# Nanobody swaps against a bacterial HTH merR-type domain-containing protein

The target is a bacterial HTH merR-type domain-containing protein.

Target sequence: MKPKIKISESDPVYAIGIVSQLLQMPEWTLRALEKEGLVAPKRKFKKIRFYSMKDIKRLEYIHYLMDEKGVNISGVKVILEMEE

Starting nanobody, numbered sequentially along the chain: EVQLVESGGGLVQPGGSLRLSCAASGFTFSSRFMSWVRQAPGKGLEWIGRISNSGSTDYNPSLKSLVTISRDNSKNTLYLQMNSLRAEDTATYYCAKETNYNYDSSDPMAGLFYWGQGTTVTVSS

The predicted pose of the binder on its target:
Amino acid sequence: MKPKIKISESDPVYAIGIVSQLLQMPEWTLRALEKEGLVAPKRKFKKIRFYSMKDIKRLEYIHYLMDEKGVNISGVKVILEMEE
Amino acid sequence: EVQLVESGGGLVQPGGSLRLSCAASGFTFSSRFMSWVRQAPGKGLEWIGRISNSGSTDYNPSLKSLVTISRDNSKNTLYLQMNSLRAEDTATYYCAKETNYNYDSSDPMAGLFYWGQGTTVTVSS
């Protein structure tokens, strides 16, 4: 059996710096969204934040709701809860 | 592409005044709330205040006496006037684009997806 890359969308394998580059979001904004409870990255190794692909897609959606649709933080929380 | 470019930083003596500018492009400036944020060397971020698309301002209470935010929608430019500067006001100052409806007070940084590169203000004798 050949080795394959095996990463689940739920695997928290992306450090905050990589997520910042992928989404073009400042790290400070990512930390603030966590403080608001909109995303919950896992802490690994010396407490570094790690995000999953599900987290990245959620952050992308949060950006869409807030920037394009003008939804405030409370509204985003409600929308995300309803869609779970 | 959203671009925000701060300018006007530099060296100023204590008690002095300085006006920072932020040139905005890539979005409809006149329709968006804007913020100023700063970070002193080795310190965390400190939100300074915001200005609505209609010109209404809201300030960090600890900085309210030192700063005035204004905008010129015809020039796509945001301003930060600082007076009576102190050494503790030494920082990099950033402008940021907000959403129009991000009034939640939990953390004003949560709605700041676009920031400029910053301009450095040094307050020293």

All structures and binding effects here are computed rather than measured, so experiments might show something different.

## CDR1 and CDR3

Q: What does Arg32Ser + Tyr101Asn + Asn102Asp do to the starting nanobody?

A: It is predicted to diminish binding strongly, so the start remains the template, the best design so far on which each mutant is built. In the template, CDR1 Arg32 forms a salt bridge with target Asp67 and hydrogen-bonds to its backbone. In CDR3, Tyr101 rests against target Gly70, while Asn102 only grazes the surface. The mutant cannot be placed reliably on the target. Losing the charge pair is a plausible cause, but this mutant does not separate the swaps.

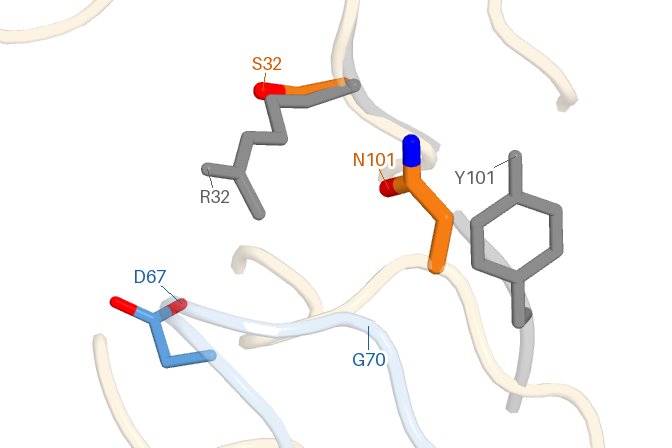
Arg32Ser + Tyr101Asn laid onto the template's pose near target Asp67 and Gly70, with old side chains gray, new ones orange and target residues blue. Throughout, dashed lines are the polar contacts of just the one model drawn; the description keeps to bonds found in a majority of the models.

Q: How does the CDR3 swap Asp104Trp fare?

A: The predicted effect is negative. Binder Asp104 hydrogen-bonds to target Asn72 and Ser74 and to the backbone of Ile73 and Ser74, where a loop enters a helix. A small carboxylate suits the backbone amides typically exposed at such a spot. Bulky tryptophan probably cannot reproduce this network, although the mutant's pose is uncertain.

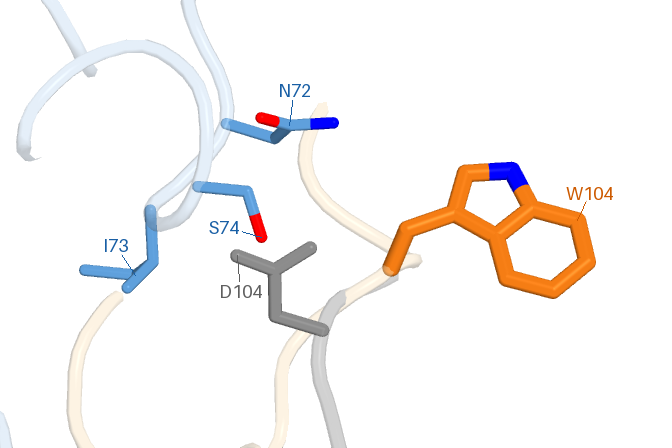
Asp104Trp beside target Asn72, Ile73 and Ser74.

Q: What about Tyr114Arg, at the end of CDR3?

A: Predicted binding is about the same, and the template keeps tyrosine. Tyr114 hydrogen-bonds to target His63, whereas arginine lies against target Gln24 and bonds to its backbone. One polar contact appears to compensate for the other.

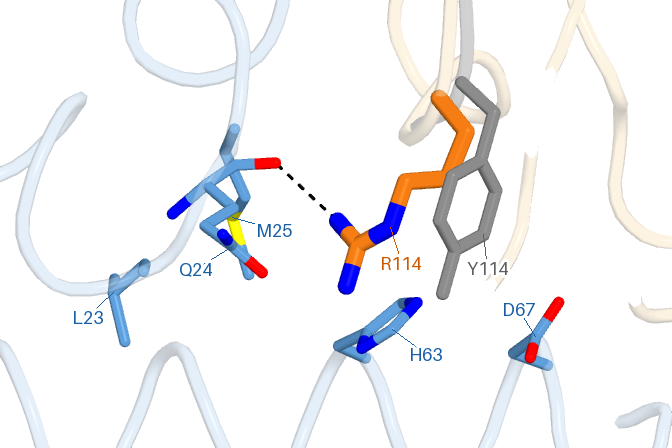
Tyr114Arg with target Gln24, His63 and their neighbors.

Q: What follows from Tyr101His + Asn102Gln + Phe113Asn in CDR3?

A: The combination is computed to be strongly unfavorable. Binder Phe113 sits in a largely nonpolar patch formed by target Met25, Thr29, Leu33, His63 and Met66, while Tyr101 and Asn102 touch much less. Small, polar asparagine seems a poor match for that patch, but with simultaneous swaps and no dependable pose, the blame cannot be assigned.

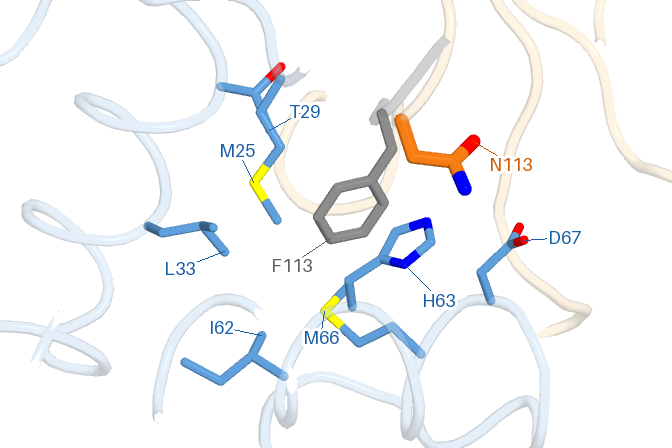
Phe113Asn laid onto the template's pose among target Met25, Thr29, Leu33, His63 and Met66.

## CDR3 along the target's helices

Q: What happens with Ser106Ile?

A: It is predicted to boost binding and joins the template. Binder Ser106 hydrogen-bonds to target Glu36. Isoleucine bonds to that residue through its backbone and also packs against it. Binder Ala110 gains contact with Glu36 too, though Arg32 loses its bond to the backbone of target Asp67. The added packing, perhaps along the glutamate's nonpolar stem, seems to outweigh the loss.

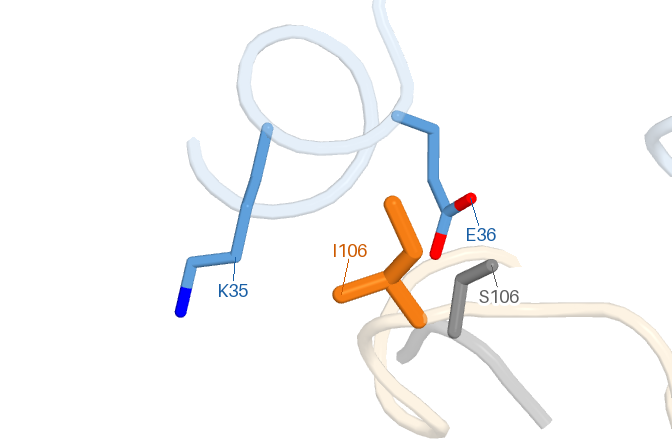
Ser106Ile next to target Lys35 and Glu36.

Q: How does Thr99His + Leu112His + Tyr114Lys compare with this template?

A: Its predicted effect is negative. In the template, Thr99 lies against target Met66 and Asp67, the Leu112 backbone hydrogen-bonds to target Thr29, and Tyr114 bonds to and leans on target His63. Polar histidine rings may fit poorly at 99 or 112, but the mutant's placement is too uncertain to tell.

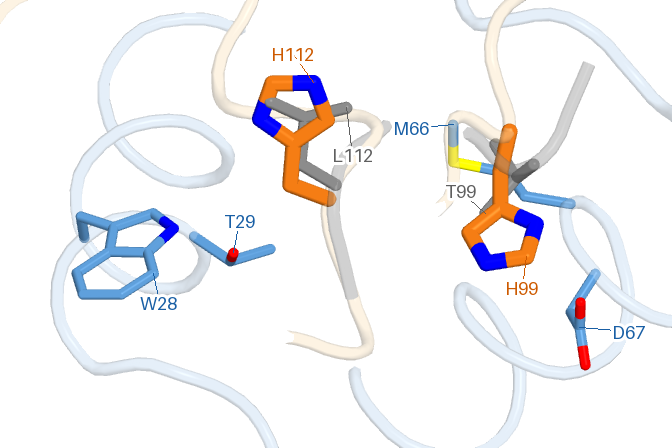
Thr99His + Leu112His near target Trp28, Thr29, Met66 and Asp67.

Q: What is the effect of Phe113Ile alone?

A: It is computed to be unfavorable, and no trustworthy pose emerges. Isoleucine is hydrophobic, but shorter than phenylalanine and without its flat face. It probably cannot span the target patch from Met25 and Thr29 across to His63 and Met66, suggesting that shape matters here as well as nonpolar character.

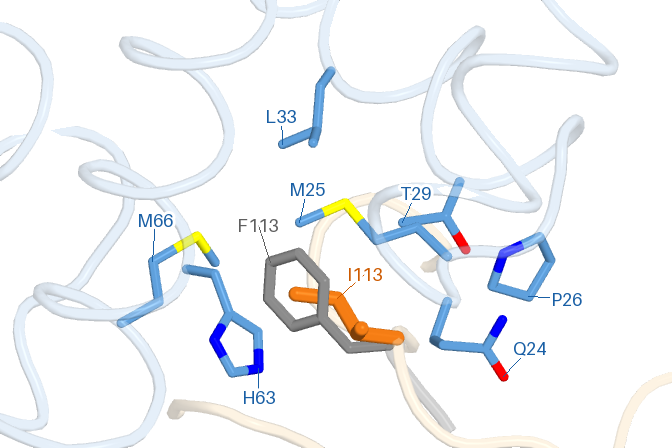
Phe113Ile among target Met25, Thr29, Leu33, His63 and Met66.

Q: What comes of Ser105Ile + Ile106Val + Asp107Asn?

A: This mutant is predicted to diminish binding. Binder Ser105 only skims the target, and Ile106 lies against target Glu36. Binder Asp107 contacts target Ala32, forms a salt bridge with Lys35 and bonds through its own backbone to Glu36. Asparagine removes the charge and valine offers less packing surface. Either could hurt, as could the swap at 105, and there is no reliable pose to distinguish them.

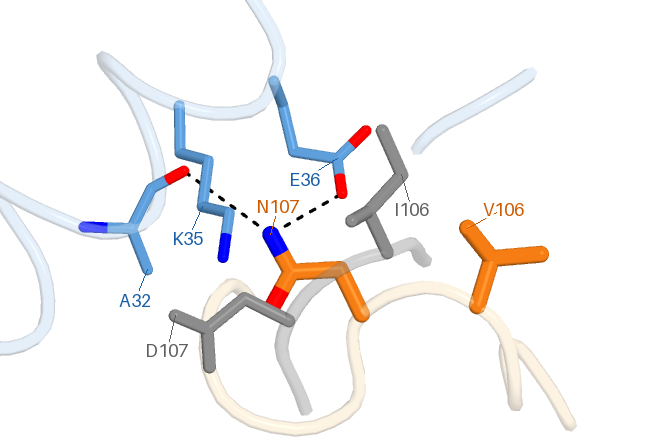
Ile106Val + Asp107Asn beside target Ala32, Lys35 and Glu36.

Q: How does Met109Ile turn out?

A: The predicted effect is strongly positive, and this mutant becomes the template. Binder Met109 merely brushes target Trp28, Thr29 and Ala32, whereas isoleucine settles against Trp28 and Ala32. Branched at its beta carbon, next to the backbone, isoleucine is less flexible than methionine and may present a ready-made nonpolar surface to this helix face.

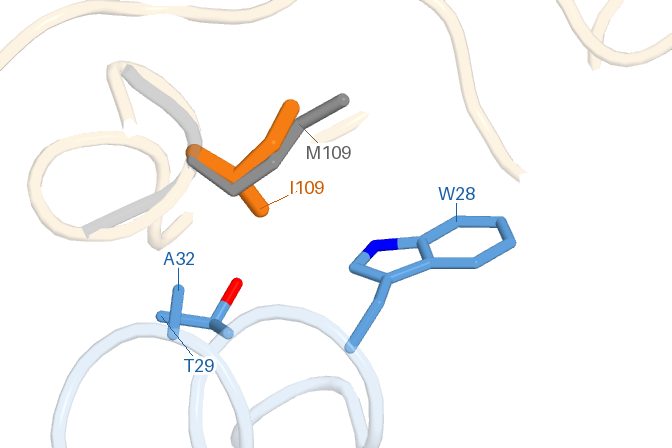
Met109Ile facing target Trp28, Thr29 and Ala32.

Q: And Tyr101Asp + Ile106Asp + Ile109Trp?

A: Together they are predicted to diminish binding sharply, with no clear placement on the target. Binder Tyr101 makes only glancing contact, but Ile106 covers target Glu36, and Ile109 meets target Trp28 and Ala32. Aspartate at 106 could repel the glutamate, and tryptophan may be too large at 109, though neither swap is tested alone.

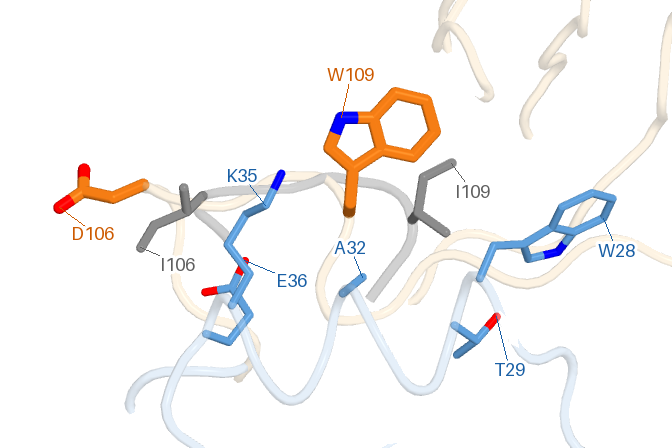
Ile106Asp + Ile109Trp laid onto the template's pose near target Trp28, Ala32 and Glu36.

Q: What does Ile109Leu do?

A: It is computed to be unfavorable, so Ile109 stays. The packing against target Trp28 and Ala32 fades to the faint contact seen with methionine. Since leucine and isoleucine have the same size and similar hydrophobicity, the position of the branch is probably what counts.

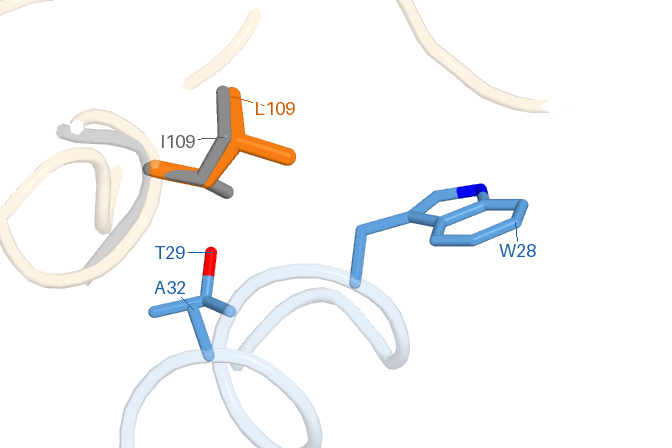
Ile109Leu facing target Trp28, Thr29 and Ala32.

## CDR3 near target Met66 to Asn72

Q: What is the result of Thr99Val?

A: The swap is predicted to boost binding and is carried forward. Both side chains rest against target Met66 and Asp67, so the contacts alone do not explain the gain. Valine keeps threonine's shape but has a methyl in place of the hydroxyl, which may be easier to bury beside methionine.

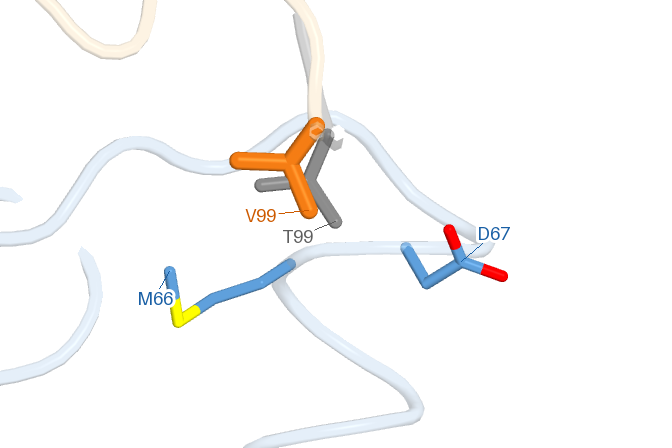
Thr99Val beside target Met66 and Asp67.

Q: How does Tyr101Asn fare on its own?

A: The predicted effect is roughly neutral, and the template is unchanged. Binder Tyr101 now only grazes target Asn72, while asparagine packs against it and hydrogen-bonds to the backbone of target Gly70. Elsewhere, binder Phe113 trades target Leu33 for Asp67, and Tyr114 gains packing against target His63. A new hydrogen bond need not bring a net gain, perhaps because it replaces bonds to water.

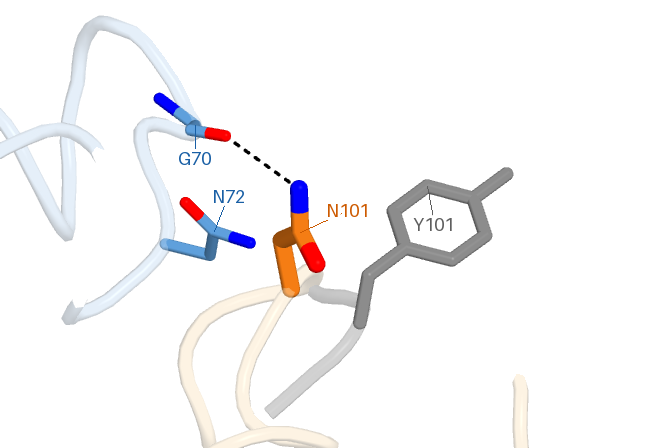
Tyr101Asn near target Gly70 and Asn72.

## Across the CDR contact surface

Q: What happens with Ala110Val in CDR3?

A: It is computed to be strongly unfavorable. Binder Ala110 sits against target Ala32 and Glu36. Valine keeps those contacts and also reaches target Leu33 and Ile73, but binder Asp104 loses its hydrogen bond to target Asn72. The extra bulk probably crowds a tight space and disturbs the loop, so more contact need not mean a better fit.

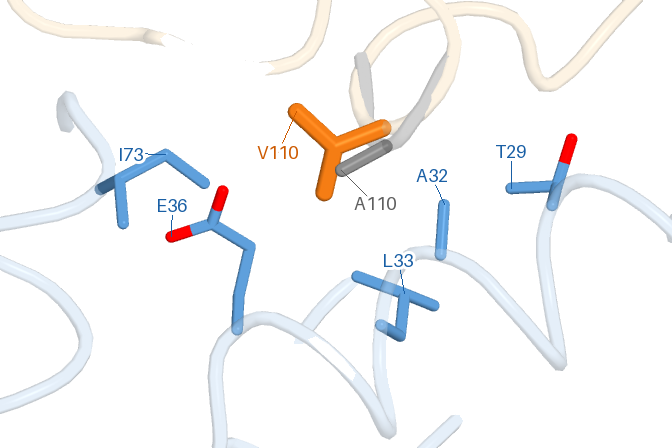
Ala110Val among target Ala32, Leu33, Glu36 and Ile73.

Q: What about Asp104Thr?

A: The predicted effect is strongly negative. The aspartate's hydrogen-bond network with target Asn72, Ile73 and Ser74 disappears, leaving threonine in faint contact with Ser74. Taken with the tryptophan mutant, this suggests that the site depends on aspartate's charge and geometry, and that being small and polar is not enough.

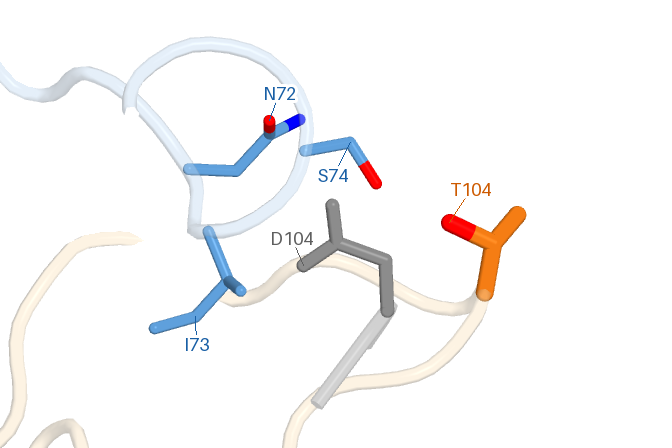
Asp104Thr beside target Asn72, Ile73 and Ser74.

Q: How does Phe113His compare with the template?

A: It is predicted to diminish binding greatly. Histidine still meets target Met25, Thr29 and His63, and adds a hydrogen bond to His63, but loses Leu33 and Met66. New contacts from binder Arg32, Asn100 and Tyr114 do not make up the difference. The patch appears to prefer a ring that is both large and nonpolar, which also fits the isoleucine and asparagine mutants.

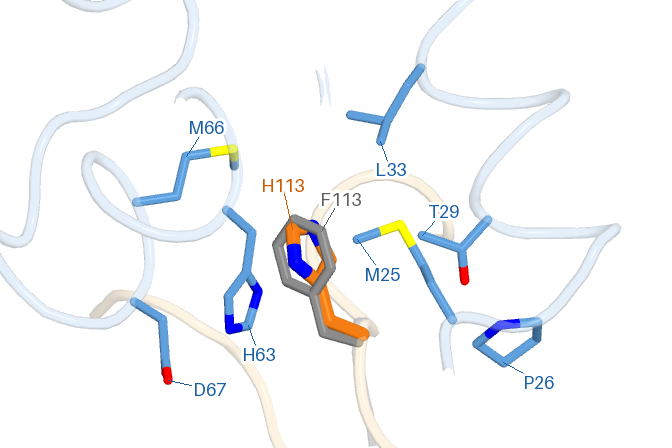
Phe113His among target Met25, Thr29, Leu33, His63 and Met66.

Q: What does the CDR3 swap Leu112Asp do?

A: It is computed to be highly unfavorable, and the mutant's pose is unresolved. Binder Leu112 hydrogen-bonds to target Thr29 through its backbone, which aspartate could also do, so that contact does not explain the result. Leucine may instead support the loop's shape in a way that a polar or charged side chain cannot.

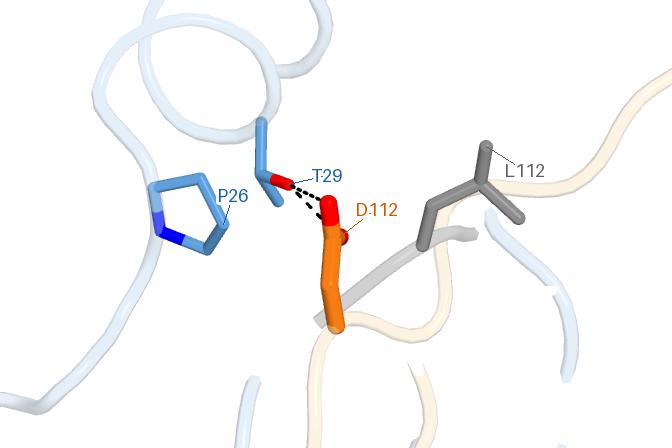
Leu112Asp near target Pro26 and Thr29.

Q: What is the effect of Arg32Ala in CDR1?

A: The predicted effect is large and negative. The salt bridge to target Asp67 vanishes, and alanine makes no lasting contact. Binder Tyr114 picks up contacts with Asp67, and Asn102 bonds to the backbone of target Ile73, but these do not compensate. The charge pair therefore seems important, consistent with the earlier mutant containing Arg32Ser.

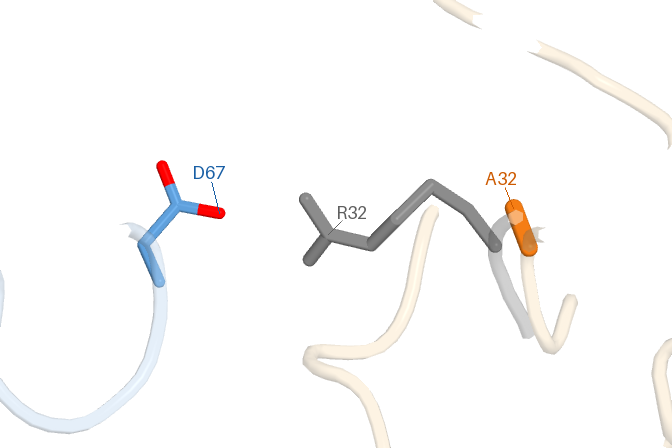
Arg32Ala opposite target Asp67.

Q: What comes of Glu98Asp + Tyr101Asn + Ala110Ser in CDR3?

A: The combination is computed to be favorable and becomes the template. Binder residue 98 makes no stable target contact before or after, residue 101 still only brushes target Asn72, and Ser110 touches target Ala32 and Glu36 as alanine does. Binder Arg32 regains its hydrogen bond to the backbone of target Asp67. A subtle adjustment of the loops may be responsible, but the contacts explain little and no single swap can take the credit.

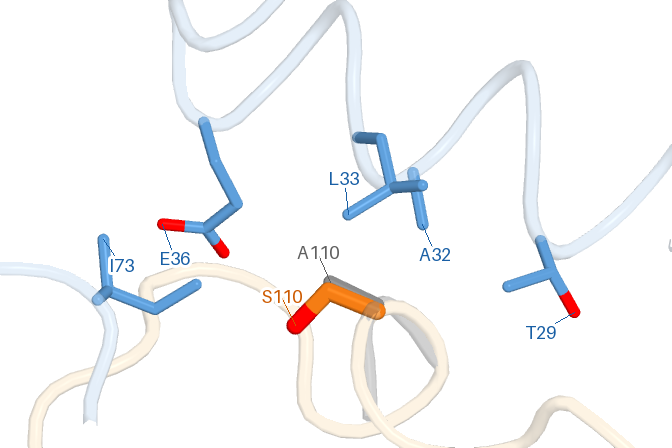
Ala110Ser among target Ala32, Glu36 and their neighbors.

## The whole interface

The best design overall carries Glu98Asp + Thr99Val + Tyr101Asn + Ser106Ile + Met109Ile + Ala110Ser. It is predicted to bind far better than the start, and its interface is modelled with confidence.

Its sequence: EVQLVESGGGLVQPGGSLRLSCAASGFTFSSRFMSWVRQAPGKGLEWIGRISNSGSTDYNPSLKSLVTISRDNSKNTLYLQMNSLRAEDTATYYCAKDVNNNYDSIDPISGLFYWGQGTTVTVSS

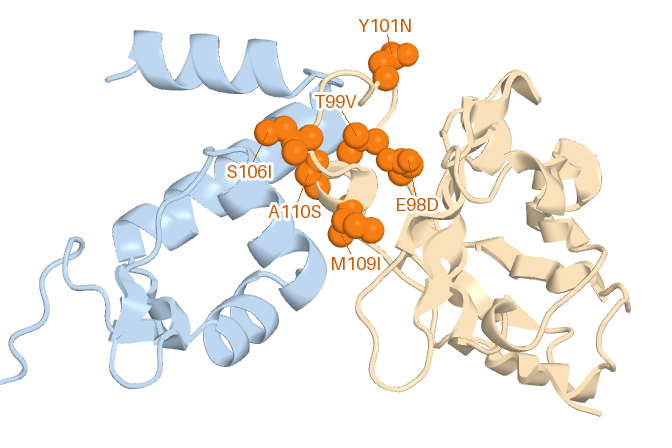
The whole final complex, with the target pale blue, the binder pale orange and side chains that differ from the start as orange spheres.

The predictions favor a binder anchored by Arg32 paired with target Asp67, Asp104 bonded to target Asn72 through Ser74, and the nonpolar ring of Phe113 in the patch around target Leu33 and Met66. They also favor keeping leucine at 112. Around these, beta-branched hydrophobic side chains do best: Val99 against target Met66, Ile106 against Glu36, and Ile109 against Trp28 and Ala32. Binder position 110 suits a small residue such as alanine or serine, while 101 tolerates asparagine and 114 arginine.

The modelled interface also includes salt bridges from binder Lys97 to target Asp67 and from binder Asp107 to target Lys35, along with framework Leu45, Tyr94 and Trp115 around target Trp28, though no mutant isolates their contributions.

The predictions argue against removing the charges at binder positions 32 and 104, placing an acidic residue at 112, adding valine's bulk at 110, using leucine or methionine at 109, or making 113 smaller or more polar.